Point mutations in a minibinder against a DUF4442 domain-containing protein

The target was a DUF4442 domain-containing protein from Gammaproteobacteria.

Target sequence: MAKINRLTKAVNIFQKFPESIRTFALSKAMGNVVKYAGTSGLRYEKLTPTECIIVIPNRKKVRNHIGSVHAAAMGLLAETATGFMTGLTVPDDRIIVIKSMHLEYLKQASGDMKAVATYSDEQVEYIKNNEKGDINVPVVITDGKGIETVKATMIWAWAPKRK

Starting sequence of the 82-residue minibinder: SNNNPYQLDDEQLKNFLFLALSLVRKYFDKDKKATGGNVDKKILESFIKFLEYIQEVFKEFGITEKIDELLALLAEVKKAYQ

All structures were predicted, and every effect on binding was judged from the modelled interface rather than measured.

The first candidate carried Y27H, in helix 1 of the binder, where the tyrosine had rested against target I21. It outperformed the starting sequence in silico. The histidine kept that contact and also reached target F24, while binder F50 picked up target P18. The smaller ring may have fitted more easily beside these nonpolar side chains. This candidate became the parent sequence, meaning the best design so far and the basis for further mutation.

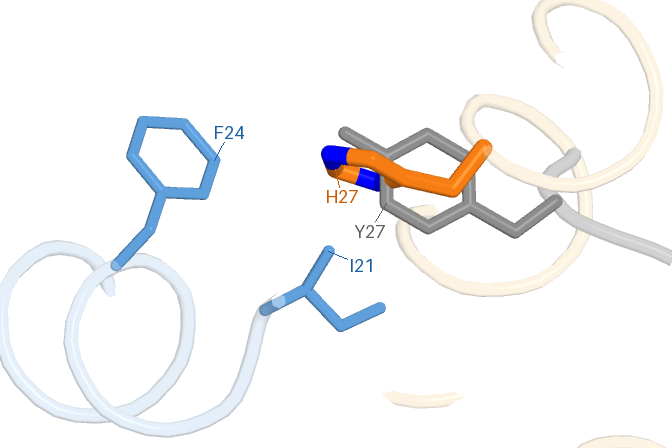
Y27H beside target I21 and F24, with the old side chain in gray, the new one in orange and target residues in blue. Throughout, dashed lines are the polar contacts of just the one model drawn; the discussion ignores those that don't recur across predictions.

D68E altered an aspartate in helix 3 that had no consistent contact with the target. Predicted binding was essentially unchanged, and the parent sequence was kept. The glutamate also stayed clear of the target, so lengthening the side chain while keeping its charge probably had little bearing on the interface.

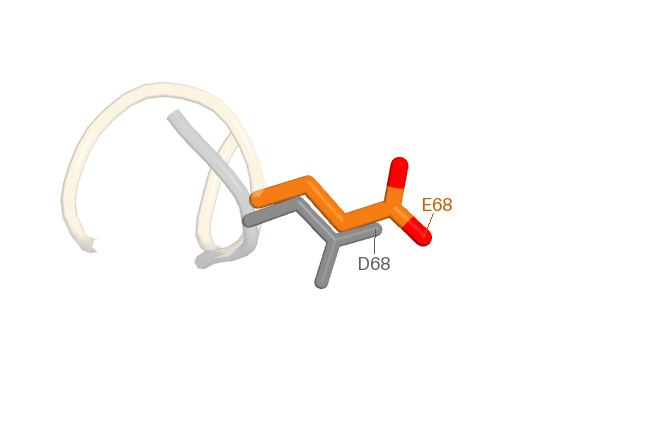
D68E, with no target residue near enough to be drawn.

L19W replaced a helix 1 leucine that lay against target F14 and A29. The candidate was expected to be a weaker binder and was dropped. The tryptophan retained both partners and added target V33, but other contacts shifted: binder P5 traded target V34 for Y36, binder L13 lost target K9, and binder F16 lost target M30. Making room for the indole may have disturbed the surrounding packing.

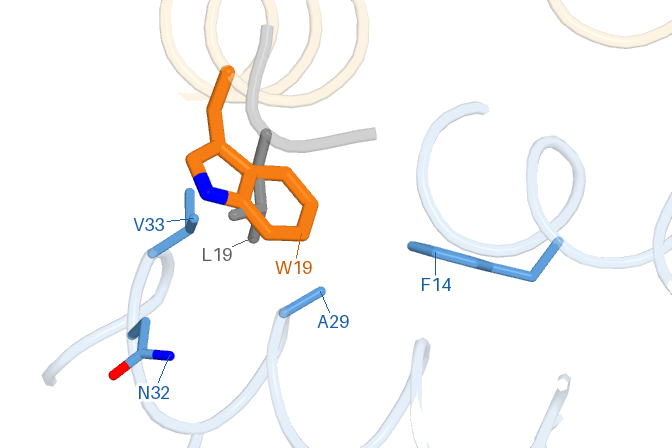
L19W with target F14, A29, N32 and V33.

In helix 2, Y53S changed a tyrosine that leaned on target I13 and K16. It underperformed the parent sequence in silico and was not retained. The serine only grazed those residues, and binder L17 also lost touch with target I13. Serine was probably too short to cover the isoleucine and the aliphatic part of the lysine.

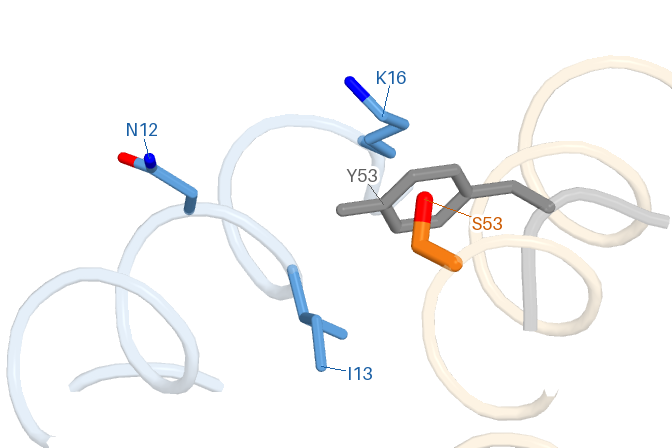
Y53S with target N12, I13 and K16.

A20W was made at a helix 1 alanine that sat against target F14 and F17. This candidate was expected to be a much weaker binder and was set aside. The tryptophan spread across target A10, I13, F17, A25, L26 and A29 and formed a hydrogen bond to the A25 backbone. However, binder positions 16, 19 and 20 all lost contact with target F14. A small residue here likely let the helix sit close to the target, a fit that the indole's wider reach could not replace.

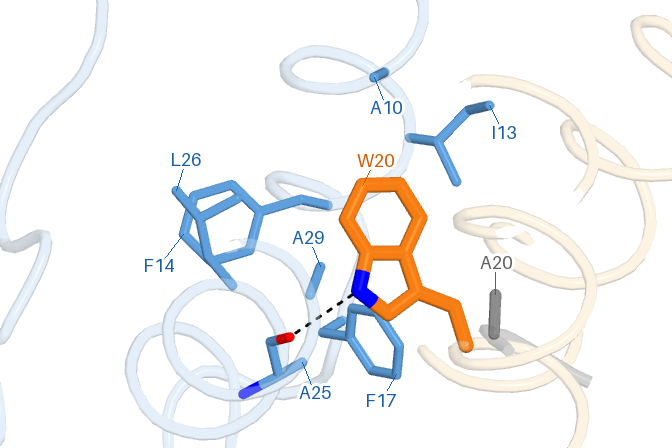
A20W among target A10, I13, F14, F17, A25, L26 and A29.

One helical turn along, L23Y replaced a leucine that touched target F17, A25 and K28. It underperformed by a wide margin in silico, so the leucine stayed. The tyrosine held on to target F17 and A25 but not K28, while binder L19 lost target F14 and binder A20 lost target F17. The long, rigid ring may have kept neighbouring parts of helix 1 from settling onto these phenylalanines.

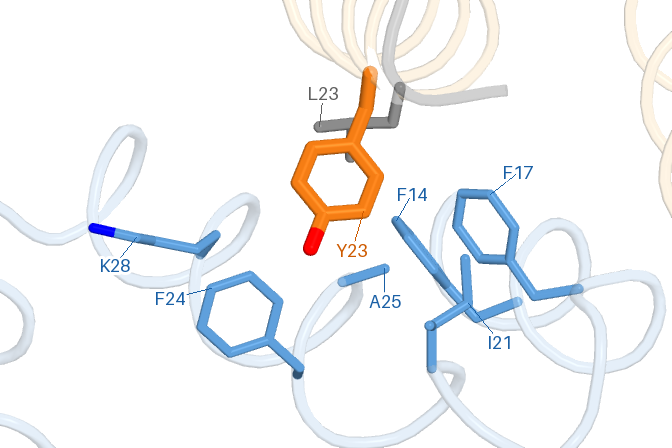
L23Y with target F14, F17, I21, F24, A25 and K28.

S46I changed a helix 2 serine that lay against P18, in a loop of the target. The result was expected to be a far weaker binder and was discarded. Although larger and more hydrophobic, the isoleucine made only marginal contact with the proline. Binder A20 also parted from target F17, and binder H27 from target F24. The branched side chain may have been too bulky for this spot and shifted how both helices met the target.

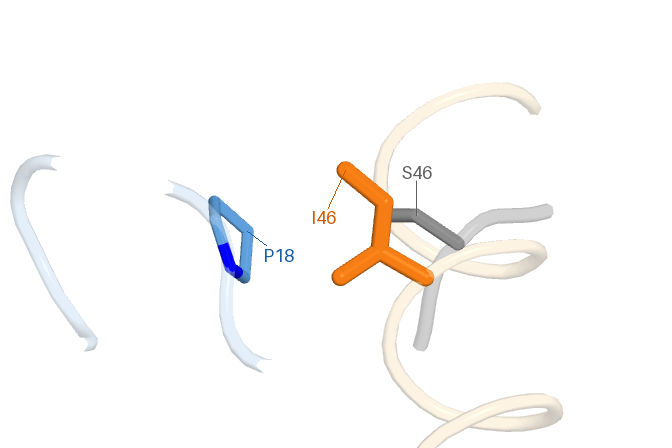
S46I next to target P18.

Y6Q fell in the binder's N-terminal loop, where the tyrosine nestled among target T80, G83, F84 and W156. The candidate strongly underperformed in silico and was not carried forward. The glutamine touched only target G83. Nearby, binder N4 lost its packing against target I96, and binder Q7 lost its hydrogen bond to the backbone of that residue. A polar amide was probably a poor match for this largely hydrophobic site, leaving the loop less well anchored.

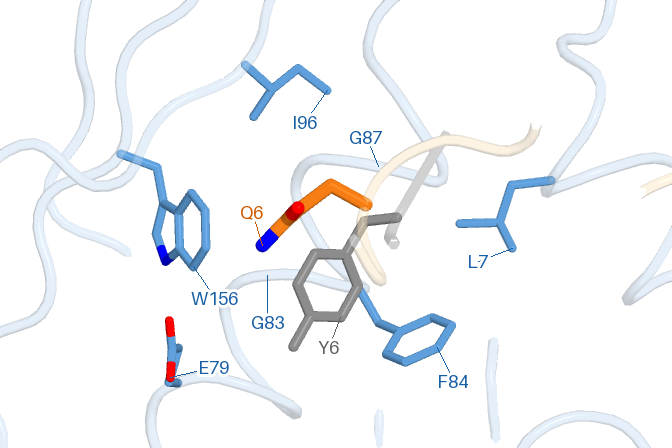
Y6Q with target L7, E79, G83, F84, G87, I96 and W156.

F50V replaced a helix 2 phenylalanine that contacted target K16, F17 and P18. The candidate was expected to be a stronger binder. The valine stayed on target K16 and F17, while target P18 was now met by binder I43. Binder Y53 gained target N12 and binder E60 formed a salt bridge with target K9, although binder H27 lost target F24. Removing bulk may have let helix 2 lie more evenly along the target. The salt bridge was unlikely to be the whole explanation, since it had also appeared in several rejected candidates. Y27H/F50V became the parent sequence.

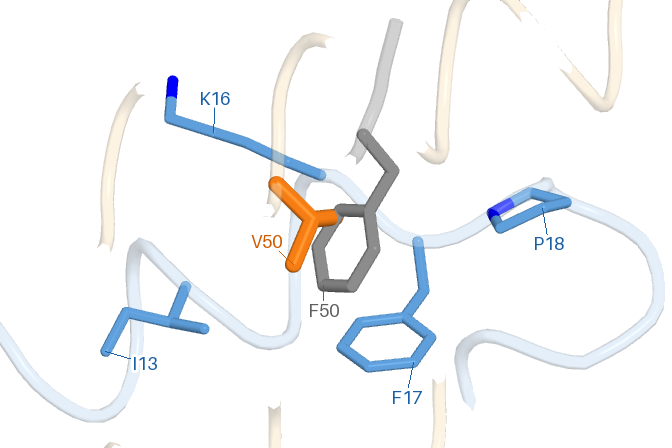
F50V with target I13, K16, F17 and P18.

Y6I returned to the loop tyrosine, which still contacted target T80, G83, F84 and W156. It performed on a par with the parent sequence in silico and was not adopted. The isoleucine fitted against target G83, F84, I96 and W156. Taken with Y6Q, this suggested that the site needed a sizeable hydrophobic side chain but did not depend on an aromatic ring or a hydroxyl.

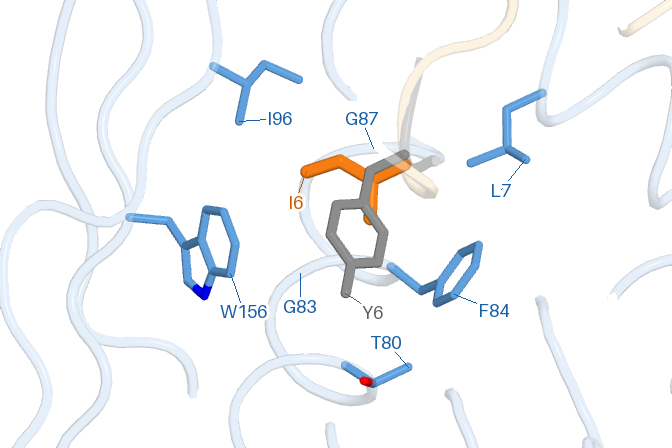
Y6I with target L7, T80, G83, F84, G87, I96 and W156.

In the same loop, N4S changed an asparagine that only brushed I96, on a target strand. The candidate was expected to bind about equally well, and the parent sequence stood. The serine made fuller contact with target I96, but exchanging one small polar residue for another apparently mattered little here.

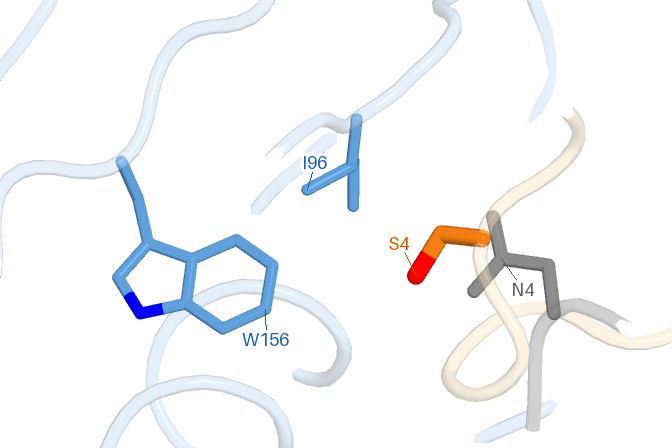
N4S near target I96 and W156.

F47D replaced a helix 2 phenylalanine that rested on target P18. There was no appreciable change in silico, and the mutation was not kept. The aspartate scarcely reached the proline, but binder H27 came into contact with it, and binder A20 gained target I13. These adjustments may have made up for the missing ring, or the ring may have contributed little to begin with.

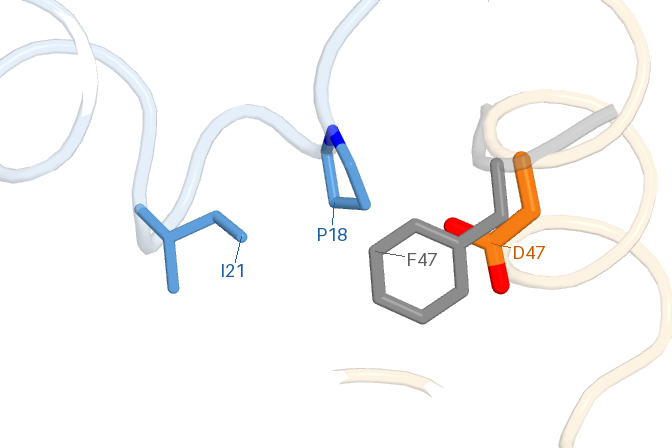
F47D with target P18 and I21.

A20W was then tested in the parent sequence containing V50, where the alanine still faced target F14 and F17. The candidate underperformed in silico and was rejected. This time the tryptophan hydrogen-bonded to the backbone of target A10 and touched target I13, F14, F17, A25 and A29. Binder F16 again lost target F14, and binder L17 lost target I13. In both backgrounds, the large side chain seemed to gain its contacts at the expense of its helix 1 neighbours.

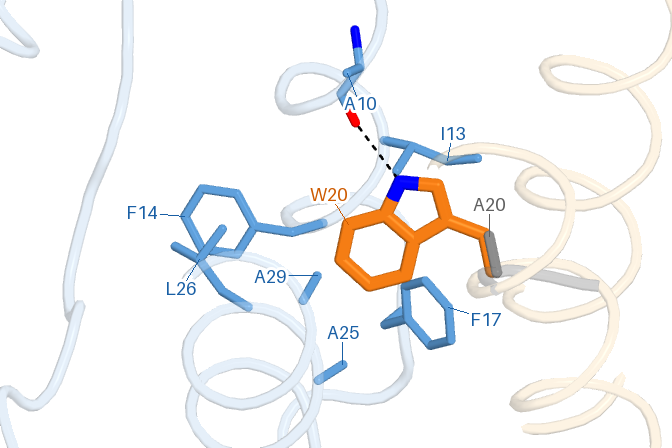
A20W among target A10, I13, F14, F17, A25, L26 and A29.

Y53E changed the helix 2 tyrosine, which by now contacted target N12, I13 and K16. It was expected to be a comparable binder, so the parent sequence remained. The glutamate kept only target I13, a residue that binder I54 gained and binder L17 lost. Unlike serine, glutamate may have been long enough to preserve useful packing there, although the two were tested in different parent sequences.

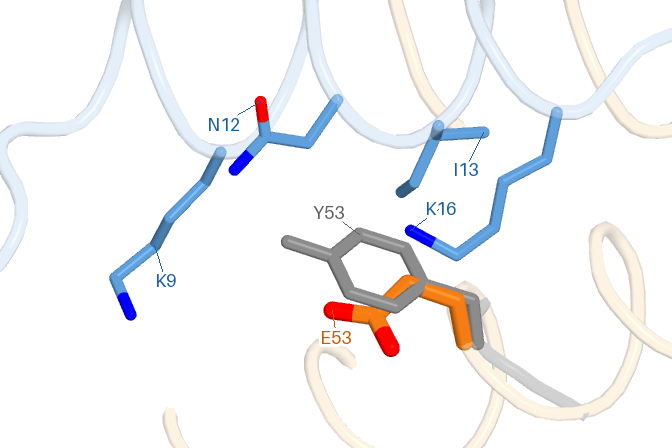
Y53E with target K9, N12, I13 and K16.

K49R exchanged a helix 2 lysine that lay at the edge of contact with target K16. The candidate matched the parent sequence in silico and was not taken further. The arginine was just as peripheral and no other contacts changed, consistent with a charge-preserving substitution at the rim of the interface.

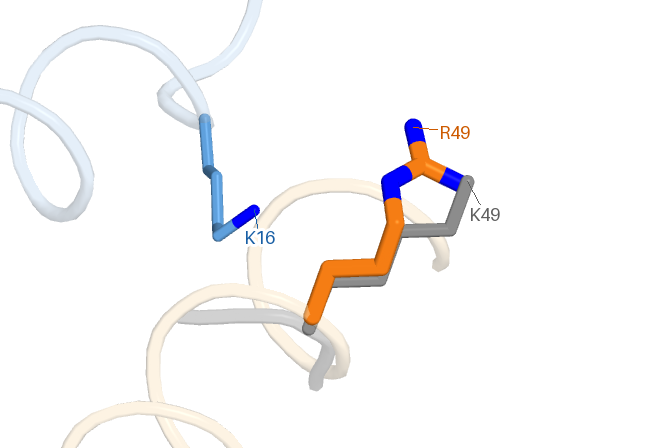
K49R near target K16.

Y53Q put glutamine in place of the tyrosine that lay across target N12, I13 and K16. Predicted binding stayed about level, and the tyrosine was retained. The glutamine contacted target I13 and K16, and binder I54 again took over from binder L17 on target I13. Across the substitutions at position 53, enough length to reach that isoleucine appeared to matter more than aromaticity or charge.

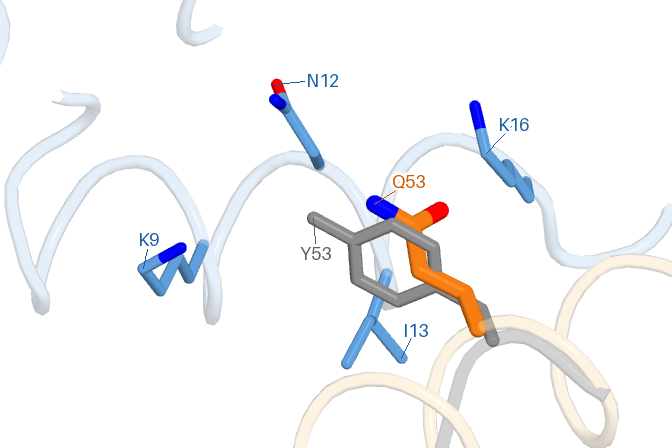
Y53Q with target K9, N12, I13 and K16.

F16Q replaced a helix 1 phenylalanine surrounded by target A10, F14, A29, M30 and V33. It outperformed the parent sequence in silico. The glutamine kept all these partners except M30 and formed a hydrogen bond to the backbone of target A29. Binder Y6, L8 and L19 also gained target V34, V33 and K28, respectively. Although the surrounding side chains were nonpolar, the target backbone offered a polar partner, and the slimmer glutamine probably used it while preserving most of the packing. F16Q/Y27H/F50V became the parent sequence.

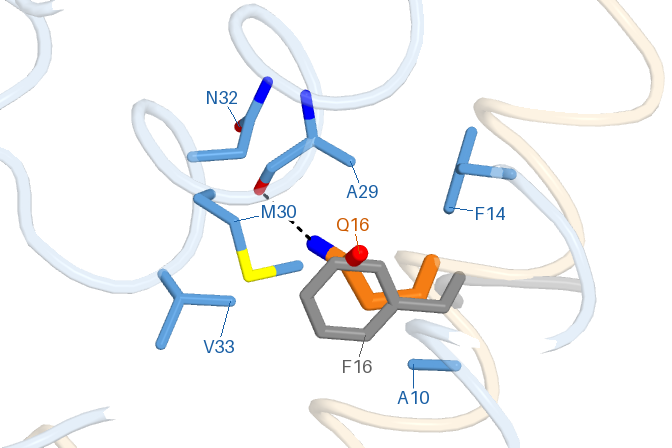
F16Q with target A10, F14, A29, M30, N32 and V33.

V50F restored the starting residue at a position where valine touched target K16 and F17. The candidate was expected to be a weaker binder, and the valine was kept. The phenylalanine added target I13 and P18, but binder I43 lost target P18, binder Y53 lost target N12, and the salt bridge between binder E60 and target K9 disappeared. This undid the gains seen with F50V and supported the idea that a large ring here hindered the fit of the rest of helix 2.

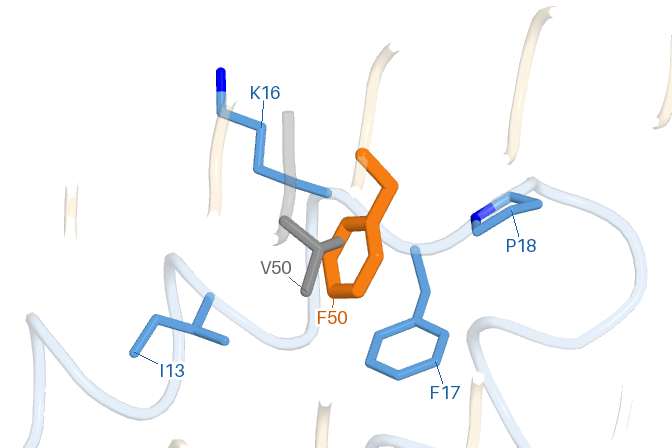
V50F with target I13, K16, F17 and P18.

The best design overall was F16Q/Y27H/F50V. It was expected to be a much stronger binder than the starting sequence, and its interface was predicted with confidence.

Final sequence: SNNNPYQLDDEQLKNQLFLALSLVRKHFDKDKKATGGNVDKKILESFIKVLEYIQEVFKEFGITEKIDELLALLAEVKKAYQ

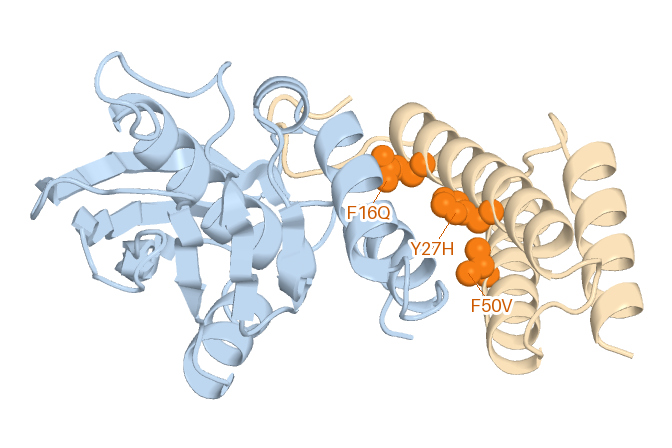
The final complex, with the target in pale blue, the binder in pale orange and the side chains changed by F16Q/Y27H/F50V as orange spheres.

Overall, the predictions favored a binder that laid helix 1 closely along the nonpolar surface formed by target A10, I13, F14, F17, A25 and A29. Alanine suited binder position 20, with leucines at 19 and 23. Glutamine was preferred to phenylalanine at 16, where it could both pack and bond to the target backbone, and histidine was preferred to tyrosine at 27, beside target I21. In the N-terminal loop, position 6 called for a hydrophobic side chain, either tyrosine or isoleucine, against target G83, F84 and W156. The final model also had hydrogen bonds from binder Q7 to the backbone of target R94 and I96, and salt bridges from binder D10 and E60 to target R6 and K9, though these binder positions were never mutated.

On helix 2, the predictions favored a small serine at 46 next to target P18, a compact valine at 50, and a side chain at 53 long enough to reach target I13. Binder positions 4, 47, 49 and 68 tolerated the substitutions tried. The changes to avoid were a polar residue such as glutamine at 6, a very short one at 53, and added bulk at 19, 20, 23, 46 or 50, where larger side chains lowered predicted binding even when they touched more of the target.